The target is a maleylpyruvate isomerase family protein from the Terrabacteria group.

Target sequence: MSEQSSEIERNRAELKRMRAIVTRLDDEELSRPVNESWTVAGVLAHVAFWDGRALFLVEKLVRGEPLSPSDEEPEDVDWINDATRPLIHAIPPRRAADLALSLAEAVDERLASLKPELVRKTWPSDPTSPVNASRAEHRGEHLDEIEASLRN

Starting nanobody, numbered sequentially: QVQLVESGGGLVQAGGSLRLSCAVSGRVGEGSAFGWFRQAPGKEREFVATINKMNGKTLYADSVKGRFTISRDTAKNMVFLQMNSLKIEDTALYYCAVLLSSRGRGFSDPEVYDYWGQGTQVTVSS

Folding the sequences together gives this model.
Amino acid sequence: MSEQSSEIERNRAELKRMRAIVTRLDDEELSRPVNESWTVAGVLAHVAFWDGRALFLVEKLVRGEPLSPSDEEPEDVDWINDATRPLIHAIPPRRAADLALSLAEAVDERLASLKPELVRKTWPSDPTSPVNASRAEHRGEHLDEIEASLRN
Amino acid sequence: QVQLVESGGGLVQAGGSLRLSCAVSGRVGEGSAFGWFRQAPGKEREFVATINKMNGKTLYADSVKGRFTISRDTAKNMVFLQMNSLKIEDTALYYCAVLLSSRGRGFSDPEVYDYWGQGTQVTVSS
Repeated sequence: MSEQSSEIERNRAELKRMRAIVTRLDDEELSRPVNESWTVAGVLAHVAFWDGRALFLVEKLVRGEPLSPSDEEPEDVDWINDATRPLIHAIPPRRAADLALSLAEAVDERLASLKPELVRKTWPSDPTSPVNASRAEHRGEHLDEIEASLRN
Repeated sequence: QVQLVESGGGLVQAGGSLRLSCAVSGRVGEGSAFGWFRQAPGKEREFVATINKMNGKTLYADSVKGRFTISRDTAKNMVFLQMNSLKIEDTALYYCAVLLSSRGRGFSDPEVYDYWGQGTQVTVSS
């Protein structure tokens, strides 16, 4: 219980941080490069993609649907990111920022409302679960990248 | 630079359990994976387990499936290997490693891993 409560609190802290950043940035800043491959808005919509995927999986868990056996191999996350990048960058920058907030809010609310028996079926509580309840790490790392890119 | 420091090795009787830890310092991208490998004297380094950073998805060597569990603590940036039902043939130097970008490379191939720890010895006695 305390492990899941800590994950929920960390997720919420990074969502609050993301909201503050998004509120502060104008459209020109959202269009700035973070690196050679991603703009600020691109990074935000990329965060939205992974929070949305987590939301999809936790909703399956809540409905009692089987979580499909995954391949035995870990996913090639970089190939997924490469494949989604042109679609993500086609999203208007303010819309990308809004999606990042809305999907993070939705998945955080869903995770926080899980009954104890379902909490035990999420990662990290169950190390084999495909349902990643720890959203804070991904958000925080990307928010660090965004802030670092804008300090110049 | 990524640095990896393993701990938790030791001497244990067959059938016993041991938990290895790996402290990860430095930034590791979301497309990375963390692995455990082992090397017995006179043998090549062999794959034990790997875990995706992003979603916790795992792969295990057949010889350890059902006995070993790889996991992460994201707040502490730690990787763990829980080893149960240990056998004499599990005796080896155990390494933590990072694969920075998979991009079509096999997660069980030690040659694709970019950073390595110094290893922690596990010795299983009868």

Everything said here about binding is inferred from computed structures, with nothing measured.

What happens when G31L in CDR1 and G56R in CDR2 enter the starting baseline? The candidate ranks far worse. The glycines only graze the target, Gly31 at Val77 and Asp78, Gly56 at Trp123 and Pro127. Larger side chains may crowd these spots, but no reliable pose emerges to show it.

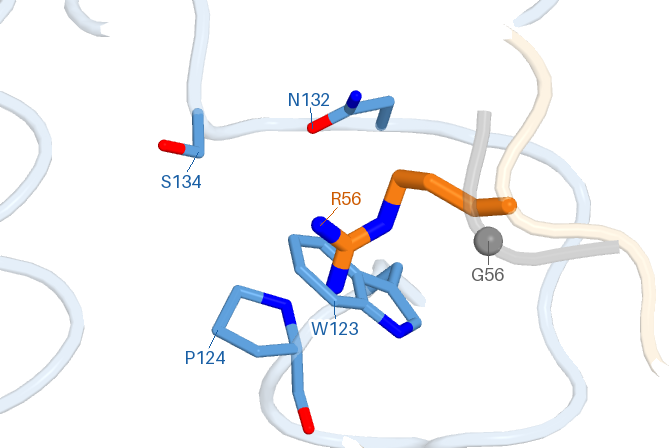
G56R, laid onto the earlier pose near Trp123 and Asn132, with the old side chain gray, the new orange and target residues blue. In every panel, a dashed line is a polar contact in that particular model; some don't hold up in repeat predictions, and the text doesn't count them.

How does F107M in CDR3 fare? Its rank is about unchanged, so the baseline stays. Phe107 rests on the target's Pro74, while methionine finds no steady partner, suggesting that this ring contact is dispensable.

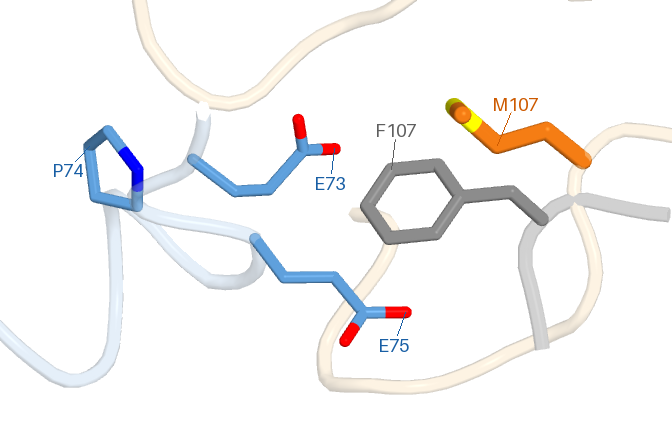
F107M beside target residues Glu73, Pro74 and Glu75.

What about R27K in CDR1, M54S in CDR2 and F107I? Together they are expected to reduce affinity sharply. Lys27 gains a salt bridge to the target's Glu145, but Ile107 loses Pro74 and the pose shifts. Serine cannot match Met54's packing against the target's Trp50, Val77 and His138, a plausible but unisolated cause.

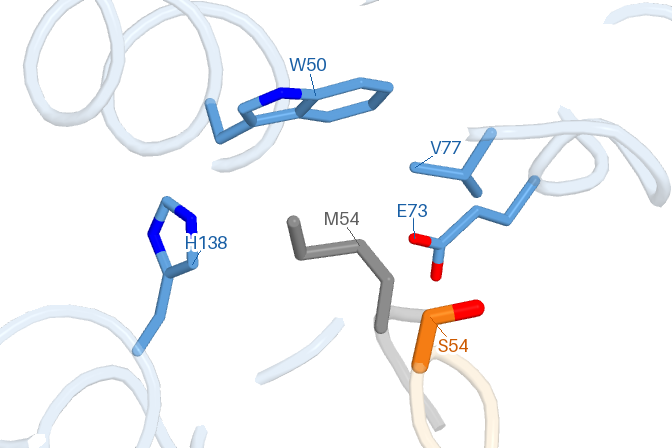
M54S with target residues Trp50, Val77 and His138.

What follows from E30T in CDR1 with G104D in CDR3? The model finds binding far less likely. The baseline's Glu30 hydrogen-bonds to the target's His46, Asn81, His138 and His142, and Gly104's backbone bonds to Asp76. Threonine may fall short, or aspartate may repel the acidic loop; no dependable pose results.

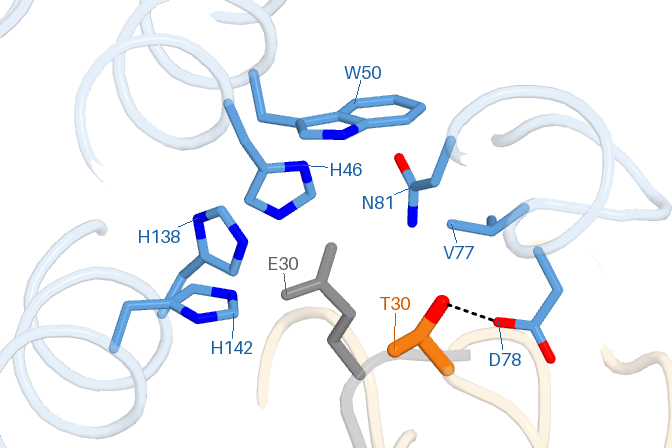
E30T among target residues His46, Asn81, His138 and His142.

Where do R27K, K53Q in CDR2 and F107L leave the design? It ranks far worse. Lys53 packs against the target's Glu137 and forms a salt bridge with Glu141, which neutral glutamine merely brushes. That lost charge pair may matter, though the pose also moves and neither Lys27 nor Leu107 holds a contact.

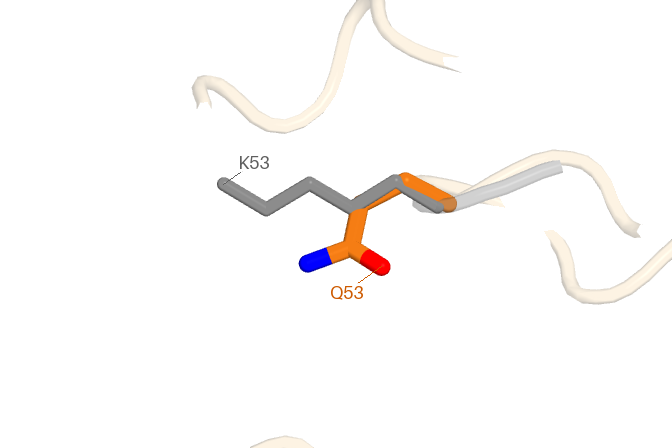
K53Q, with the old binder laid onto the new pose and no target residue close enough to draw.

What does L59F in CDR2 do? It is expected to enhance affinity and becomes the baseline. Both side chains lie against the target's Pro74, so the gain may come from the shifted pose. The binder's Glu30 now packs on Val77, Lys57 bonds to Glu72's backbone and Arg103 pairs with Asp76, although Asn52 and Asn55 give up contacts.

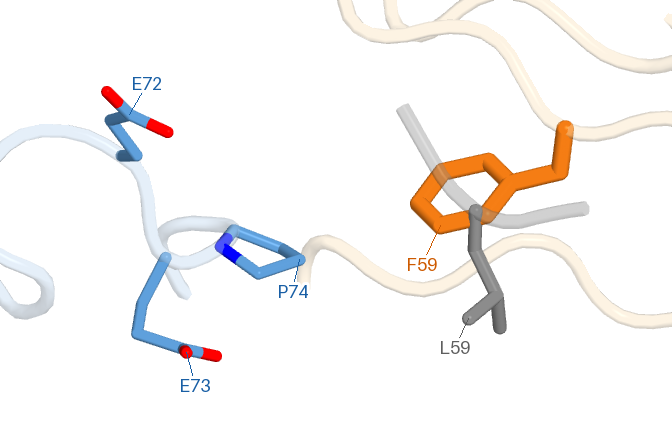
L59F next to target residues Glu72, Glu73 and Pro74.

How do G56Y and the CDR3 swaps S101H and G104R compare? This candidate ranks worse. Tyr56 packs against the target's Trp123 and Asn132, replacing glycine's backbone bond to Trp123, and His101 keeps serine's hydrogen bond to Asp78. Arg104 loses glycine's backbone bond to Glu75. The lost bonds may outweigh the added packing.

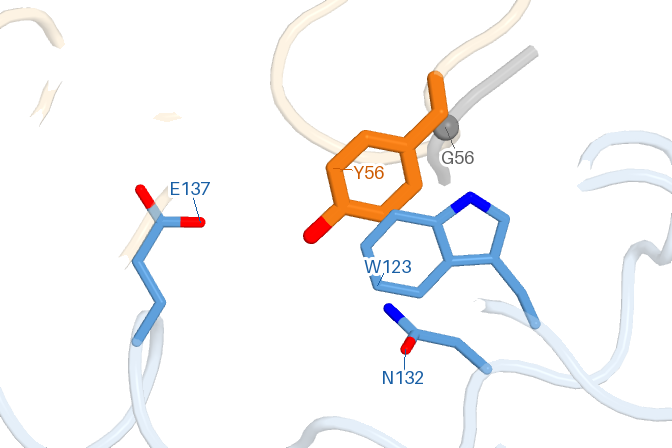
G56Y with target residues Trp123, Asn132 and Glu137.

And G56N with F59L and G104R? The combination is more likely to bind, by the model, and all three carry forward. Asn56 packs on the target's Trp123, the restored Leu59 stays on Pro74, and Arg104 only skims Asp76. The binder's Asn52 also regains Pro74 and Glu75. Asparagine may fit better than tyrosine, but no swap earns the credit alone.

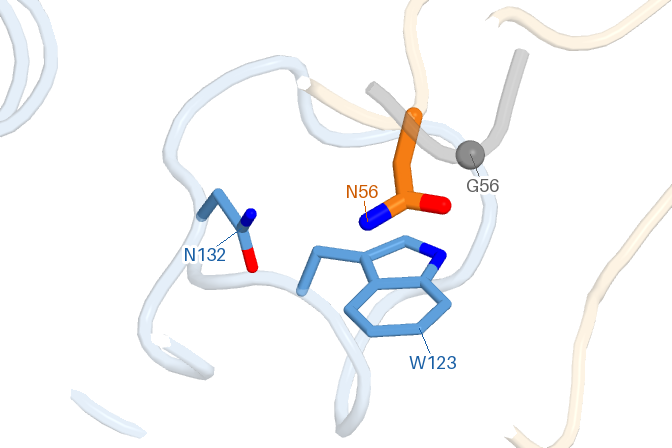
G56N beside target residues Trp123 and Asn132.

What is the effect of E30Y alone? Predicted affinity drops steeply. Glutamate's hydrogen bonds to three target histidines and Asn81 give way to no credible pose. A bulky, neutral ring apparently cannot replace a carboxylate in this polar cluster.

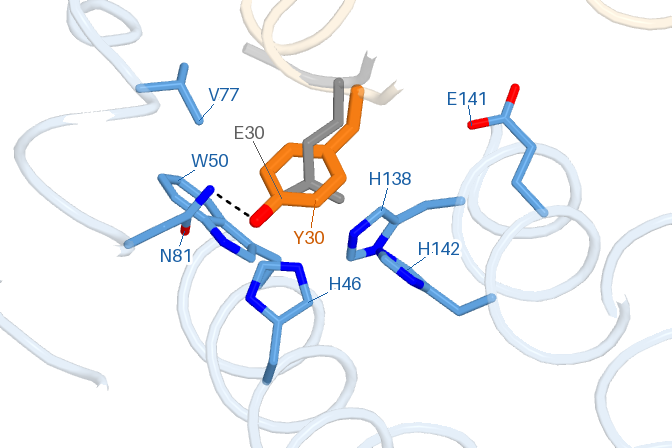
E30Y among target residues His46, Asn81, His138 and His142.

How does T50N in CDR2 fare alongside S101E and S102G in CDR3? The trio ranks far worse. The binder's Glu101 trades serine's hydrogen bond to the target's Asp78 for a likely charge repulsion. Gly102 loses serine's hold on Asp76 and the backbone of Val77 and Asp78, while Asn50 drops a faint touch on Pro74.

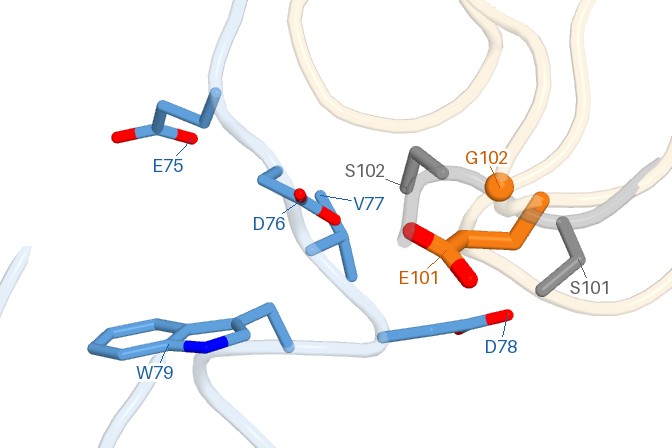
S102G and S101E along target residues Glu75 to Trp79.

What comes of E30D, N56Y and the CDR3 swap R103L? Binding becomes far less likely in the model. Asp30 keeps the charge but may be too short for the target's histidines. Tyr56 adds bulk by Trp123, and leucine cannot make Arg103's salt bridges to Asp78 and Asp82. With no trustworthy pose, the causes remain entangled.

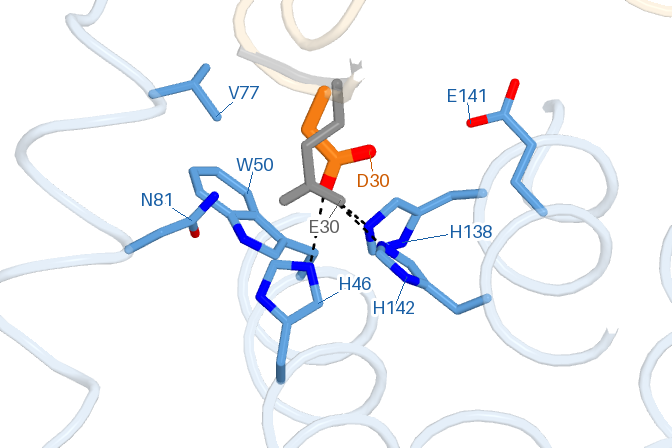
E30D near target residues His46, Asn81, His138 and His142.

What about N55E in CDR2 with L59T? The pair ranks better and forms the new baseline. Where Asn55 made only glancing contacts, glutamate packs on the target's Trp50 and Glu75, bonds to Glu75's backbone and forms a salt bridge with Arg53. These gains plausibly offset Glu75's like charge and Thr59's looser touch on Pro74. The binder's Asn56 also gains a hydrogen bond to Asn132.

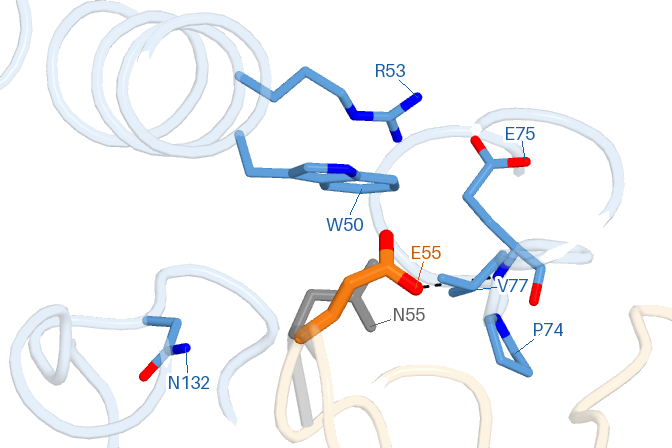
N55E with target residues Trp50, Arg53 and Glu75.

How does N56D compare? It is expected to reduce affinity. Aspartate keeps asparagine's contact with the target's Trp123 and hydrogen bond to Asn132, but no longer packs on Asn132, and the binder's Lys53 loses its packing on Glu137. Since the side chains are similar in shape, the added charge is the likely problem.

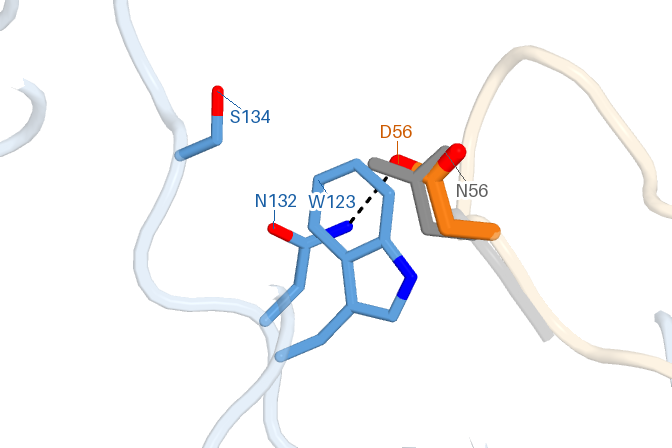
N56D beside target residues Trp123, Asn132 and Ser134.

What happens with R27Y, E55K and the CDR2 swap K57N? The candidate ranks far worse. Arg27 has no steady contact to lose, but Lys55 reverses the charge facing the target's Arg53. Asn57 shortens a lysine that lies along Glu72, Glu73, Pro74 and Pro130 and bonds to the backbone of Asp71 and Glu73. Either could matter, as no convincing pose forms.

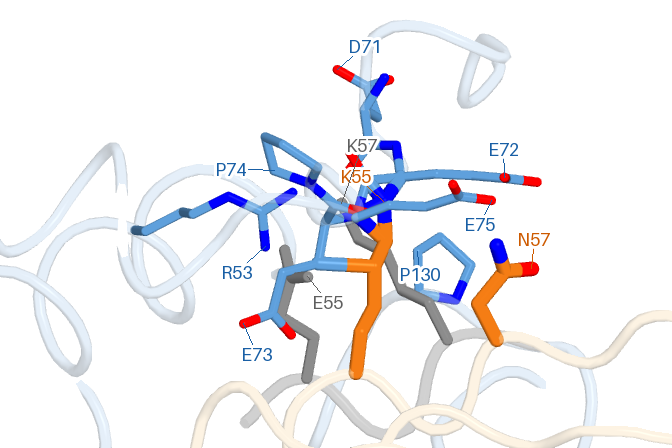
E55K and K57N near target residues Arg53, Asp71 to Glu75 and Pro130.

And M54W with E55K and K57I? These are expected to reduce affinity greatly. Trp54 keeps methionine's packing on the target's Trp50, Val77 and His138, but the pose shifts. Lys55 pairs with Glu73 in place of Glu55's bridge to Arg53, and Ile57 loses all of lysine's steady contacts. The new salt bridge apparently cannot compensate.

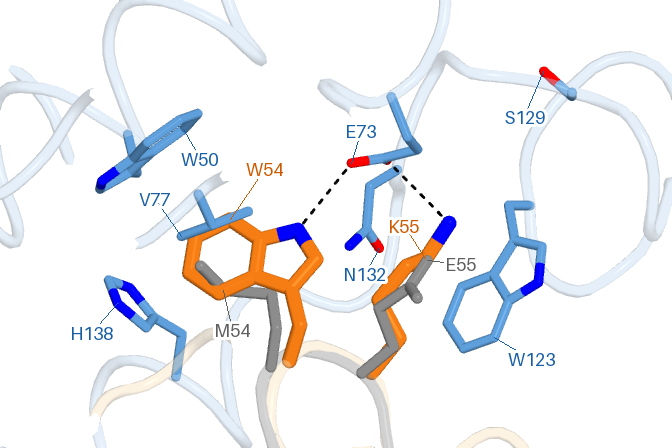
E55K and M54W near target residues Trp50, Glu73 and Trp123, with the old binder laid onto the new pose.

What does S101M do? The ranking holds about level, and the baseline stands. Methionine gives up serine's hydrogen bond to the target's Asp78, while the binder's Ser102 gains bonds to Asp76 and Val77's backbone, perhaps making up the difference.

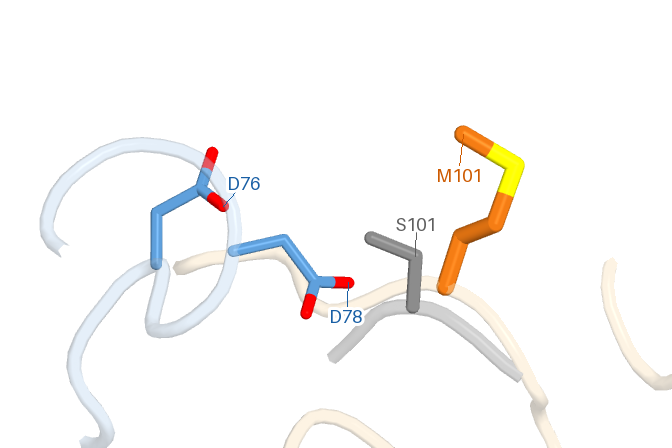
S101M beside target residues Asp76 and Asp78.

The best design overall carries N55E, G56N, L59T and G104R, and ranks far better than the start, with a confidently predicted interface.

Final sequence: QVQLVESGGGLVQAGGSLRLSCAVSGRVGEGSAFGWFRQAPGKEREFVATINKMENKTTYADSVKGRFTISRDTAKNMVFLQMNSLKIEDTALYYCAVLLSSRRRGFSDPEVYDYWGQGTQVTVSS

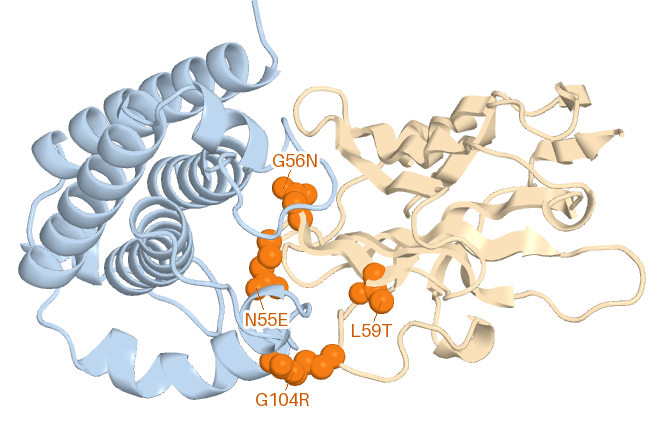
The final complex, with the target pale blue, the binder pale orange and side chains that differ from the start as orange spheres.

The predictions favor a binder anchored by Glu30 in the target's cluster of His46, Asn81, His138 and His142. Every candidate that replaces it loses a reliable pose, though only tyrosine is tried alone. They also favor a modest, neutral Asn56 against the target's Trp123 and Asn132.

Combined swaps give more tentative support to the rest of CDR2: positive Lys53 toward the target's Glu141, hydrophobic Met54 against Trp50 and Val77, negative Glu55 toward Arg53, and long Lys57 along Asp71 to Pro74. In the final model, the binder's framework Arg72 pairs with Glu137, while Ser101, Ser102 and Arg104 meet the target's acidic Glu75 and Asp78. Position 59 tolerates several side chains, and methionine costs little at 101 or 107.

The predictions argue against replacing Glu30 or putting aspartate at 56. Less directly, they discourage bulk at 56, lysine at 55, shortening residues 54 or 57, and acids at 101 or 104 facing an already acidic surface.